# Sequence changes in a minibinder against a Methanosarcina AAA domain-containing protein

The target is an AAA domain-containing protein from Methanosarcina.

Target sequence: MARIVTINNVKGGVAKTTTATNLAAGLARRGKRVLLIDSDPQANASSNLYPGLRAEKTIKDLFQGTPITEIISPSVETGLEIIPSCLAFSTIELELAAQLARETVLKRLLKPIEGNYDIILIDTQPSVGVIPINALCAADEVIIPVHEAYALDAMSQMVNVILQVKQALNPDLVIGGILLTMYDTRTTLAKEIRERLLNKFGAILFETTIPRNIRLAECPTHKKSIFEYAPESAGAIAYQKLTEEVMKRWGMIQ

Starting binder sequence: MTNREKVVEILSKYMNKGVVEEMLDFFDEDEIEELLEYVQNYDGDDPEEVKEDSKQKMVDLLAQ

Modelled complex:
Amino acid sequence: MARIVTINNVKGGVAKTTTATNLAAGLARRGKRVLLIDSDPQANASSNLYPGLRAEKTIKDLFQGTPITEIISPSVETGLEIIPSCLAFSTIELELAAQLARETVLKRLLKPIEGNYDIILIDTQPSVGVIPINALCAADEVIIPVHEAYALDAMSQMVNVILQVKQALNPDLVIGGILLTMYDTRTTLAKEIRERLLNKFGAILFETTIPRNIRLAECPTHKKSIFEYAPESAGAIAYQKLTEEVMKRWGMIQ
Amino acid sequence: MTNREKVVEILSKYMNKGVVEEMLDFFDEDEIEELLEYVQNYDGDDPEEVKEDSKQKMVDLLAQ
Repeated sequence: MARIVTINNVKGGVAKTTTATNLAAGLARRGKRVLLIDSDPQANASSNLYPGLRAEKTIKDLFQGTPITEIISPSVETGLEIIPSCLAFSTIELELAAQLARETVLKRLLKPIEGNYDIILIDTQPSVGVIPINALCAADEVIIPVHEAYALDAMSQMVNVILQVKQALNPDLVIGGILLTMYDTRTTLAKEIRERLLNKFGAILFETTIPRNIRLAECPTHKKSIFEYAPESAGAIAYQKLTEEVMKRWGMIQ
Repeated sequence: MTNREKVVEILSKYMNKGVVEEMLDFFDEDEIEELLEYVQNYDGDDPEEVKEDSKQKMVDLLAQ
């Protein structure tokens, strides 16, 4: 059965999609069968890793009843498949508003294919709306990328949301890790924020940090992961380290 | 009773006990003591206000 992981934060600008796409690619390059689900109407993960200009079938069609096997597509990365998103998915909250169990739709839709993958990663929009809640309901764990400037505020809000989801909808949900992104090891502020996160969250905080790196921002234009686009960049080295750290936490390597 | 146990006893009247216990796992003893003093000295008796203000206090402590 797949490990289902959502990359989630209530705040934007924290490299959430960059993390979702490059962690998915890193896991696939380590021989894992990976599905990346883009559930953000802005479709940034799809722009990066879906091989065409426009997907004919997207996560919107999945939520509207199209069989999941008709929607899953190869990505530009070998070993990585994708469910793409689209701007029209922005209306799905209205379509779900009157449905019973609207928070668990994605969980039910993934159940038939969980045996086909080692890891399913879900990228969501930075909100607490029905779609990010669907991702939390479906997930075994949450990886929370945080920017140092707002890290403690973002984490306090994320913990509150996660605990509400655990109590009402998904009692097995855990925080899989906290990832400092766009991190500058040279500043005293960055080190102080990291220490405060260690004091509050301990081992949940990843040792790996992701530096600000222009090559990461360039990946979507070229439809490549950081490992293909700029394999020697600081971004590639960081996401390789993150992939290894994550696999160790999951018992997939020593 | 420990301060943790006292906080759980008080706040479980207003919100889910499991949520309170998991939130307290993120606090050190000084923060638990501060929360206990806050909830013991809370001026008001509307259950929804107690719940929402206590949630906000916990969020604020976590963000320190």

All structures and binding outcomes described here are computed predictions rather than measurements.

## Design 1: M15L, N16R, K55I, L62V

M15L and N16R alter a binder loop, and K55I and L62V alter helix 4. The starting binder has no reliable placement on the target, so the old residues have no assignable contacts. The variant is predicted to behave as an improved binder and becomes the parent.

Binder Leu15 and Arg16 rest against target Gln167. Arg16 also touches target Pro171 and hydrogen-bonds to Gln167, with the backbone of each residue taking part. Binder Ile55 meets target Leu163, and Val62 meets target Ser156, Val159 and Phe201. Replacing a charge with a hydrocarbon beside Leu163 plausibly helps, but no change is isolated.

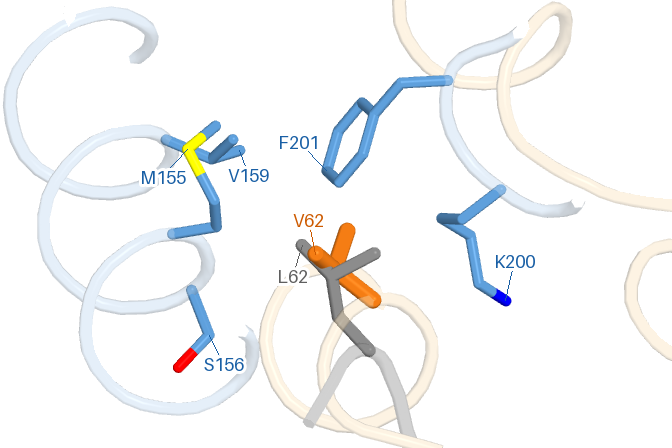
L62V is shown with the old side chain in gray, the new one in orange, and target Met155, Ser156, Val159, Lys200 and Phe201 in blue. Only one of the repeated predictions is pictured each time, with dashes for its possible hydrogen bonds; only those that persist from model to model count as bonds in the text.

## Design 2: E52Q

E52Q neutralizes a helix 4 glutamate that has no persistent target contact. Following this change, the binder is expected to bind more tightly, and it becomes the parent. Gln52 hydrogen-bonds to target Gln164. An amide can both donate and accept hydrogen bonds and is easier to remove from water than a carboxylate, which may explain the gain.

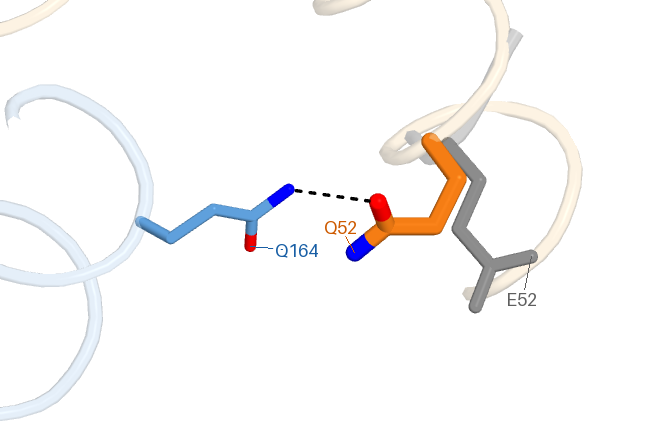
E52Q is shown with target Gln164.

## Design 3: F26Y

F26Y adds a hydroxyl to a helix 2 ring that lies against target Phe201 and Ile204. The variant's predicted affinity decreases, and the parent is kept. Tyr26 touches the same residues, so the contacts do not explain the loss, although a hydroxyl may be poorly accommodated on this nonpolar patch.

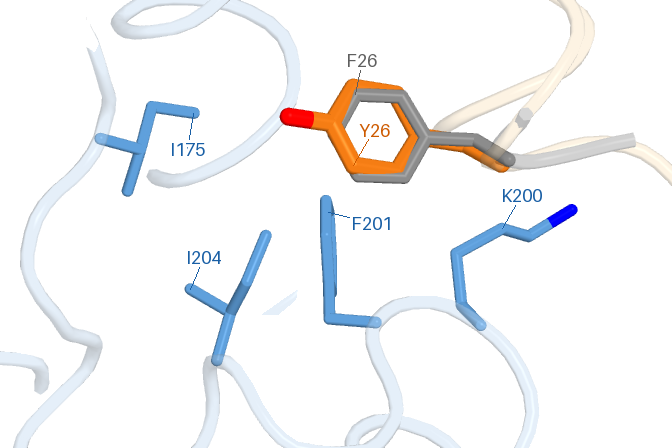
F26Y is shown with target Ile175, Lys200, Phe201 and Ile204.

## Design 4: M23F, V62M

M23F replaces a helix 2 methionine touching target Val159 and Leu163, and V62M replaces a valine touching target Val159 and Phe201. The computed effect is to reduce binding, so neither change is kept. Both new residues retain those partners, and Met62 also reaches target Lys200. One or both larger side chains may fit less comfortably despite the added contact.

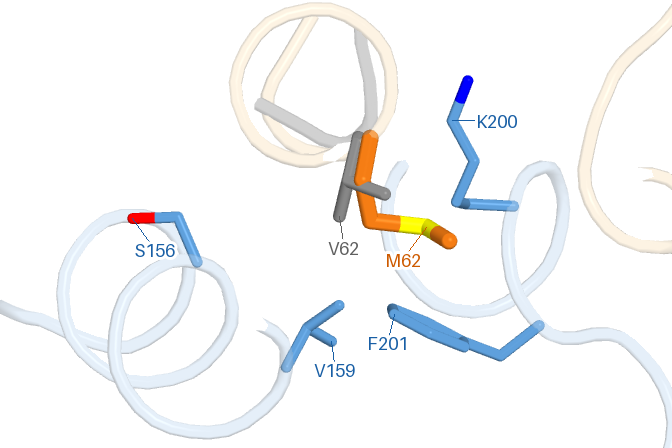
V62M is shown with target Ser156, Val159, Lys200 and Phe201.

## Design 5: R16S

R16S shortens the loop arginine that hydrogen-bonds to target Gln167 and lies against it and Pro171. Should it be adopted, the target is predicted to be held far more weakly, and the parent stands.

Ser16 only grazes Gln167, losing the hydrogen bonds and the Pro171 contact. Contact gained between binder Val62 and target Ser156 does not compensate. This isolated change suggests that a larger side chain at position 16 helps seat the loop for backbone hydrogen bonding.

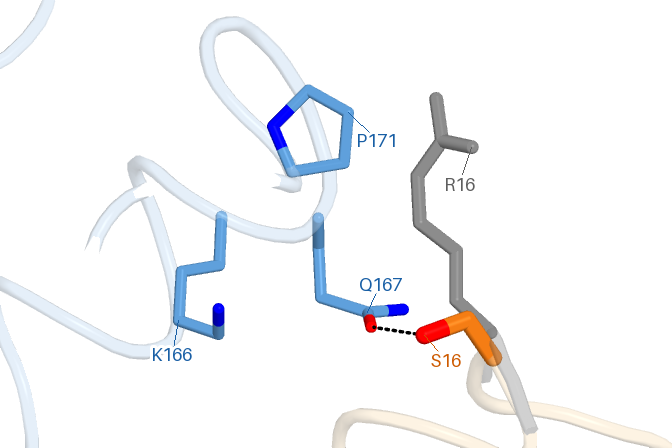
R16S is shown with target Lys166, Gln167 and Pro171.

## Design 6: L15M, V59I

L15M reverts the leucine touching target Gln167, and V59I enlarges a helix 4 valine lying against target Ser156 and Asn160. The pair is predicted to be strongly unfavorable for binding and is dropped. No dependable bound arrangement remains. Tight spacing at position 59 or added flexibility at position 15 could be responsible.

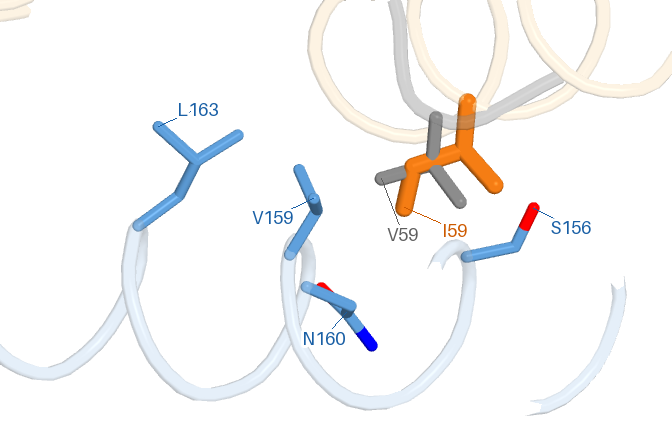
V59I is shown with the variant laid onto the parent's pose, beside target Ser156, Val159, Asn160 and Leu163.

## Design 7: V8I, F26Y, I55K, V59I

V8I alters a helix 1 residue with no persistent target contact. F26Y, I55K and V59I alter residues touching, respectively, target Phe201 and Ile204, Leu163, and Ser156 and Asn160. The variant is modelled as a severely compromised binder, and the parent is retained.

Its placement is uncertain. F26Y is already unfavorable alone, and Lys55 would return a charge to the vicinity of target Leu163, so several penalties may combine.

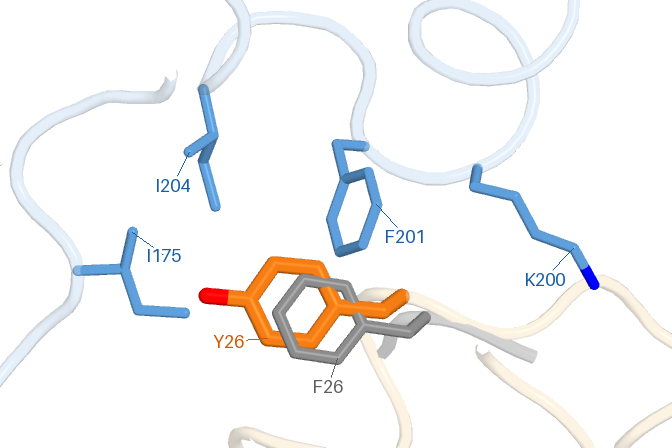
F26Y is shown beside target Ile175, Lys200, Phe201 and Ile204.

## Design 8: E22G, M23F, F26Y, V62L

E22G replaces a helix 2 glutamate salt-bridged to target Lys166. M23F, F26Y and V62L enlarge residues that together cover target Val159, Leu163, Phe201 and Ile204. Following these changes, the binder is expected to bind far less tightly, and none is carried forward. No reliable complex emerges. Glycine may destabilize the helix, while the added bulk may crowd the nonpolar interface.

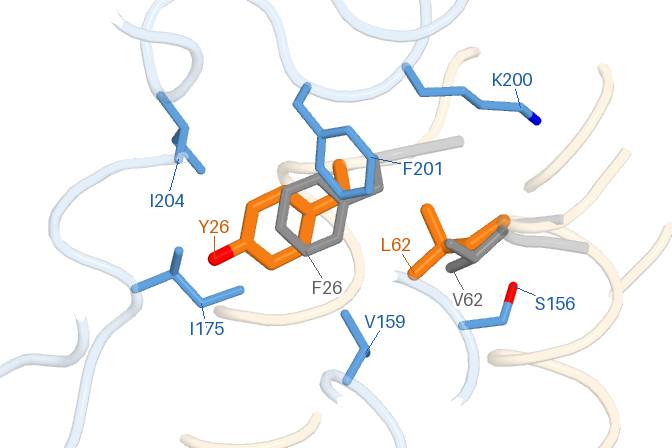
F26Y and V62L are shown with target Ser156, Val159, Ile175, Lys200, Phe201 and Ile204.

## Design 9: E22R, L61Y

E22R reverses the charge paired with target Lys166, and L61Y replaces a helix 4 leucine whose backbone hydrogen-bonds to target Lys200. Predicted affinity decreases sharply, leaving the parent in place. The variant cannot be positioned with confidence. Arg22 may repel Lys166, although an effect of the tyrosine cannot be excluded.

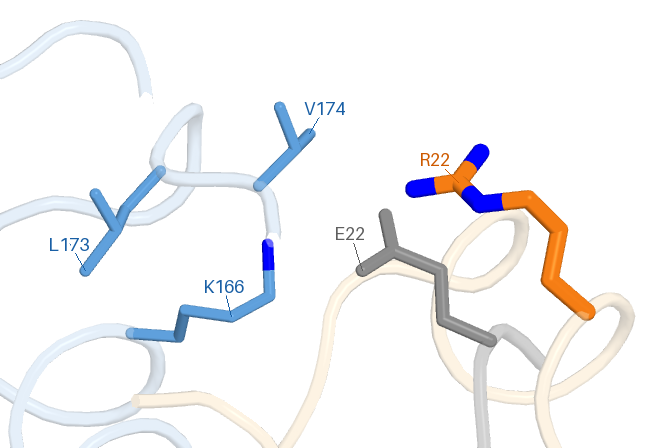
E22R is shown with the variant laid onto the parent's pose, beside target Lys166, Leu173 and Val174.

## Design 10: R16D, Q52N

R16D replaces the arginine engaging target Gln167 and Pro171, and Q52N shortens the glutamine bonded to target Gln164. Their computed effect is to reduce binding greatly, and both are discarded. The bound geometry is unresolved. The shorter side chains may fall short of their partners, and aspartate cannot donate side-chain hydrogen bonds as arginine can.

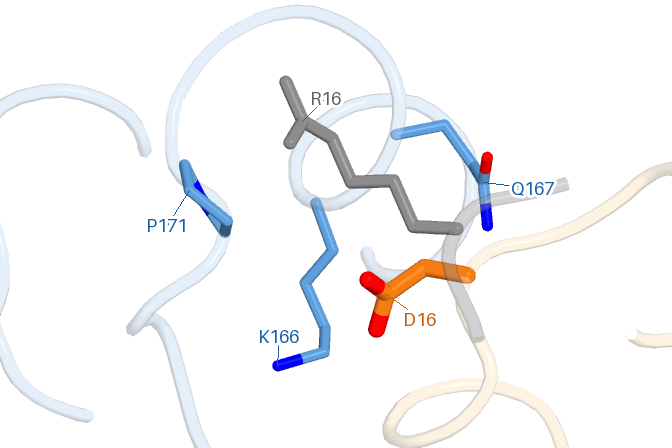
R16D is shown with target Lys166, Gln167 and Pro171.

## Design 11: K51L, I55K

K51L and I55K move a lysine one turn along helix 4, replacing residues that touch target Gln167 and Leu163, respectively. Should they be adopted, the predicted hold on the target is much weaker, so the parent stays. No trustworthy pose is obtained. The pair probably mismatches the surface, offering leucine to a polar glutamine and lysine to a nonpolar leucine.

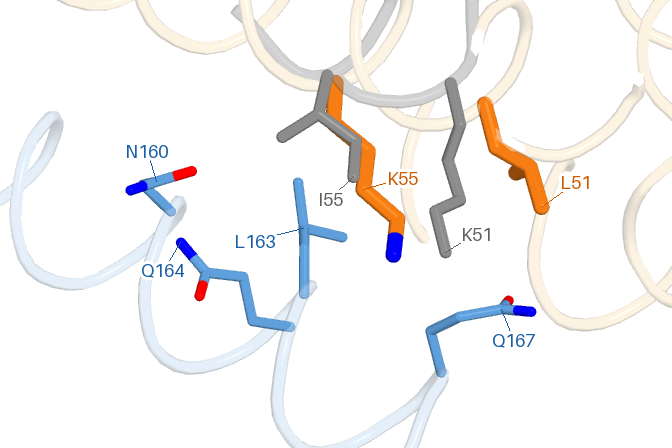
I55K and K51L are shown with target Asn160, Leu163, Gln164 and Gln167.

## Design 12: F26N, E31R, Q52H, V62M

F26N and V62M alter residues that share target Phe201. E31R reverses a helix 3 charge salt-bridged to target Lys200, and Q52H replaces the partner of target Gln164. The combination is predicted to be highly unfavorable and is not kept. With no clear binding mode the cause is uncertain, but loss of aromatic packing and repulsion from Lys200 are both plausible.

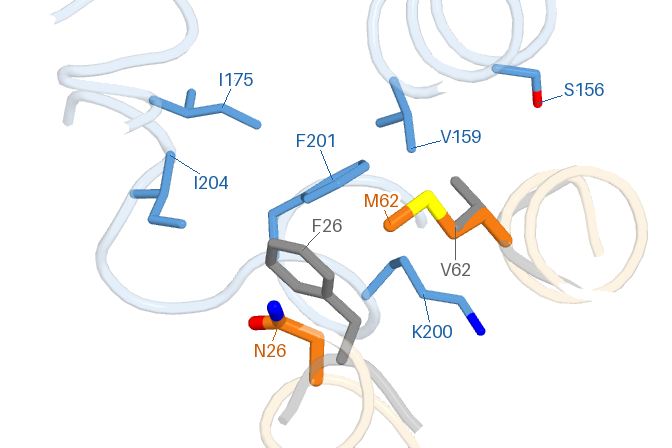
V62M and F26N are shown with the variant laid onto the parent's pose, beside target Val159, Ile175, Lys200, Phe201 and Ile204.

## Design 13: R16L, V59E

R16L replaces the arginine at target Gln167 and Pro171, and V59E puts a charge where valine meets target Ser156 and Asn160. The variant is predicted to behave as a much poorer binder and is set aside. It has no well-defined position on the target. Burying glutamate could be costly, and leucine lacks arginine's side-chain hydrogen bonding.

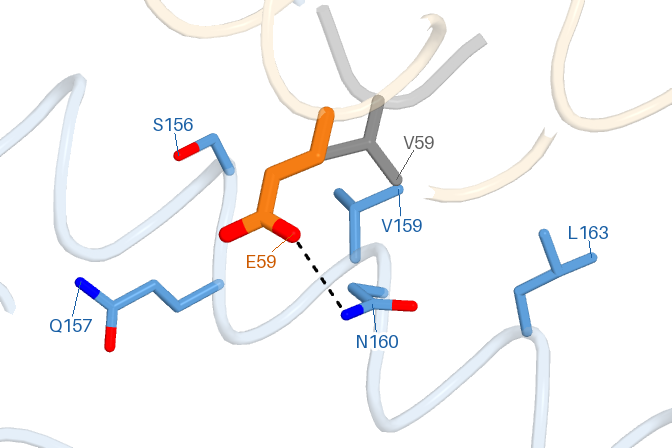
V59E is shown with target Ser156, Gln157, Val159, Asn160 and Leu163.

## Design 14: V39A, K51E

V39A trims a helix 3 residue with no lasting target contact, and K51E replaces the lysine lying against target Gln167. Following these changes, tighter binding is predicted, and the variant becomes the parent.

Glu51 keeps that contact and adds a hydrogen bond to Gln167, while Ala39 still has no regular partner. Binder Val19 gains contact with target Gln167, and binder Glu22 and Phe26 reach target Ile175, the former by hydrogen-bonding to its backbone. The Glu51 bond is a plausible contributor, but V39A could act indirectly through the fold.

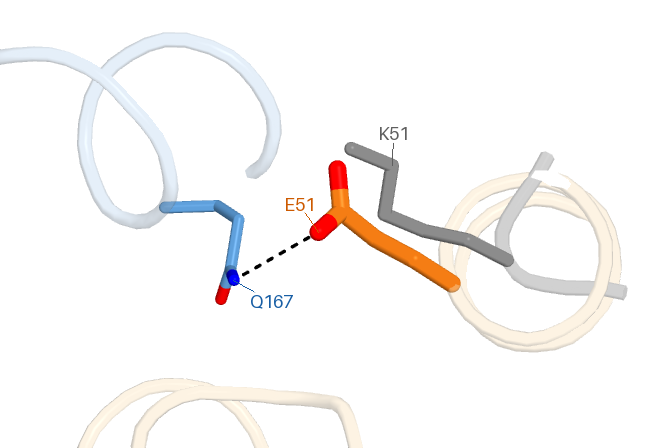
K51E is shown with target Gln167.

## Design 15: V19S, E51N

V19S replaces a helix 2 valine resting on target Lys166 and Gln167, and E51N replaces the glutamate bonded to Gln167. Computed affinity falls steeply, and the parent is unchanged. The variant lacks a reliable placement. Both changes reduce side-chain size around Gln167 and may loosen the binder's grip there.

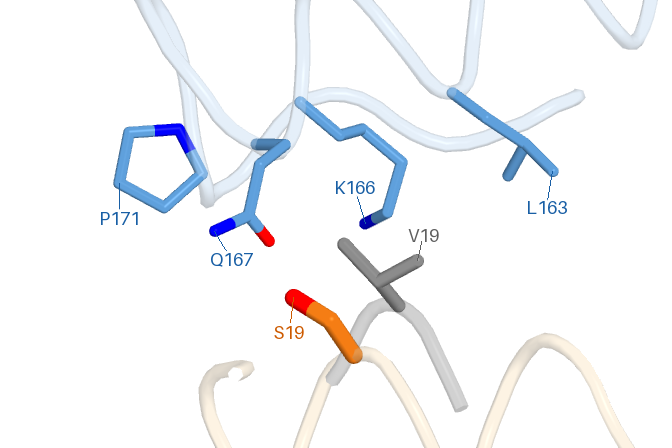
V19S is shown with the variant laid onto the parent's pose, beside target Leu163, Lys166, Gln167 and Pro171.

## Design 16: E22M, Q56K

E22M replaces the glutamate that lies along target Lys166, forms a salt bridge with it and hydrogen-bonds to the target Ile175 backbone. Q56K alters a helix 4 residue without persistent target contact. The predicted effect is to improve binding greatly, and the variant becomes the parent.

Met22 still lies along Lys166 but loses both polar interactions, and Lys56 acquires no stable partner. The contacts alone do not explain the gain. Methionine may suit the lysine's hydrocarbon stem while avoiding partial burial of a charge, or the binder's altered net charge may matter.

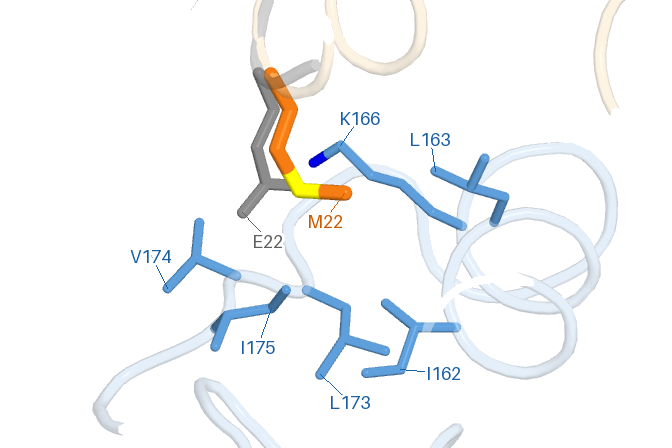
E22M is shown with target Ile162, Leu163, Lys166, Leu173, Val174 and Ile175.

## Design 17: V19Y, V62L

V19Y enlarges the valine against target Lys166 and Gln167, and V62L enlarges the one against target Phe201. Should both be adopted, the target is expected to be held far more weakly, so the parent remains.

Tyr19 instead hydrogen-bonds to target Asn160 and touches it, Leu163 and Gln164, while Leu62 spreads onto target Ser156, Val159 and Lys200. Binder Arg16 and Met22 also gain contacts, but Leu15 leaves target Gln167, and Arg16 loses both its own backbone's bond to Gln167 and its contact with target Pro171. The extra bulk appears to shift the binder and unseat its loop.

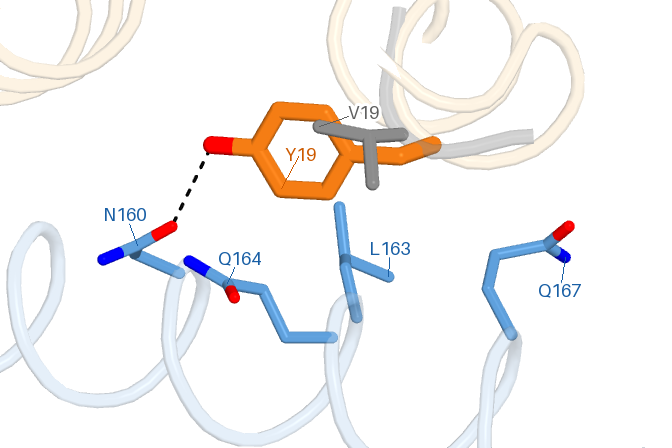
V19Y is shown with the parent laid onto the new pose, beside target Asn160, Leu163, Gln164 and Gln167.

## Design 18: L15M, R16L

L15M and R16L replace the loop residues holding target Gln167, with the arginine also touching target Pro171. The pair is predicted to be unfavorable for binding and is not adopted.

Met15 only brushes Gln167. Leu16 keeps the packing and the hydrogen bond from its own backbone but loses the bond to the target's backbone, while binder Met22 gains target Leu163. Leucine thus seems to supply only part of arginine's role, though either change could account for the loss.

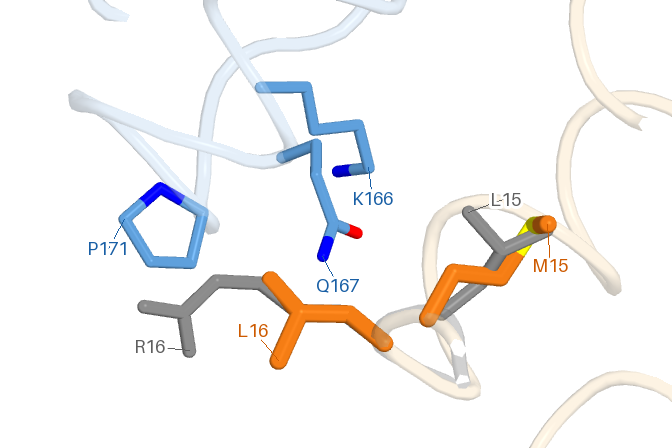
R16L and L15M are shown with target Lys166, Gln167 and Pro171.

## The best design and what the target favors

Design 16 is the best overall, with a confidently modelled interface and far better predicted binding than the start. It carries M15L, N16R, E22M, V39A, K51E, E52Q, K55I, Q56K and L62V.

Final binder sequence: MTNREKVVEILSKYLRKGVVEMMLDFFDEDEIEELLEYAQNYDGDDPEEVEQDSIKKMVDLVAQ

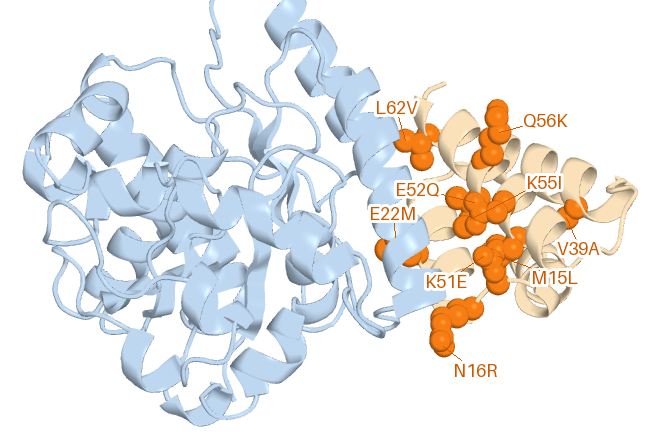
The whole final complex is shown with the target in pale blue, the binder in pale orange and side chains differing from the start as orange spheres.

The predictions favor a binder that surrounds target Gln167 with Leu15, Arg16, a compact Val19 and a hydrogen-bonding Glu51, and that offers the Gln52 amide to target Gln164. They also favor nonpolar side chains of matched size: Met23 and Ile55 at target Leu163, Phe26 at target Ile175, Phe201 and Ile204, Val59 at target Ser156 and Asn160, and Val62 at target Phe201. Met22 lies along target Lys166, while binder Glu31 and the Leu61 backbone engage target Lys200. Single changes support Arg16, Phe26 and Gln52, and the other preferences rest on combined changes.

The predictions disfavor serine at binder position 16 and tyrosine at 26. Less certainly, they argue against extra bulk at 19, 23, 59 and 62, charge at 55 and 59, and arginine facing target Lys166 or Lys200. Added contacts do not by themselves improve predicted binding, particularly when the loop loses its hold on Gln167.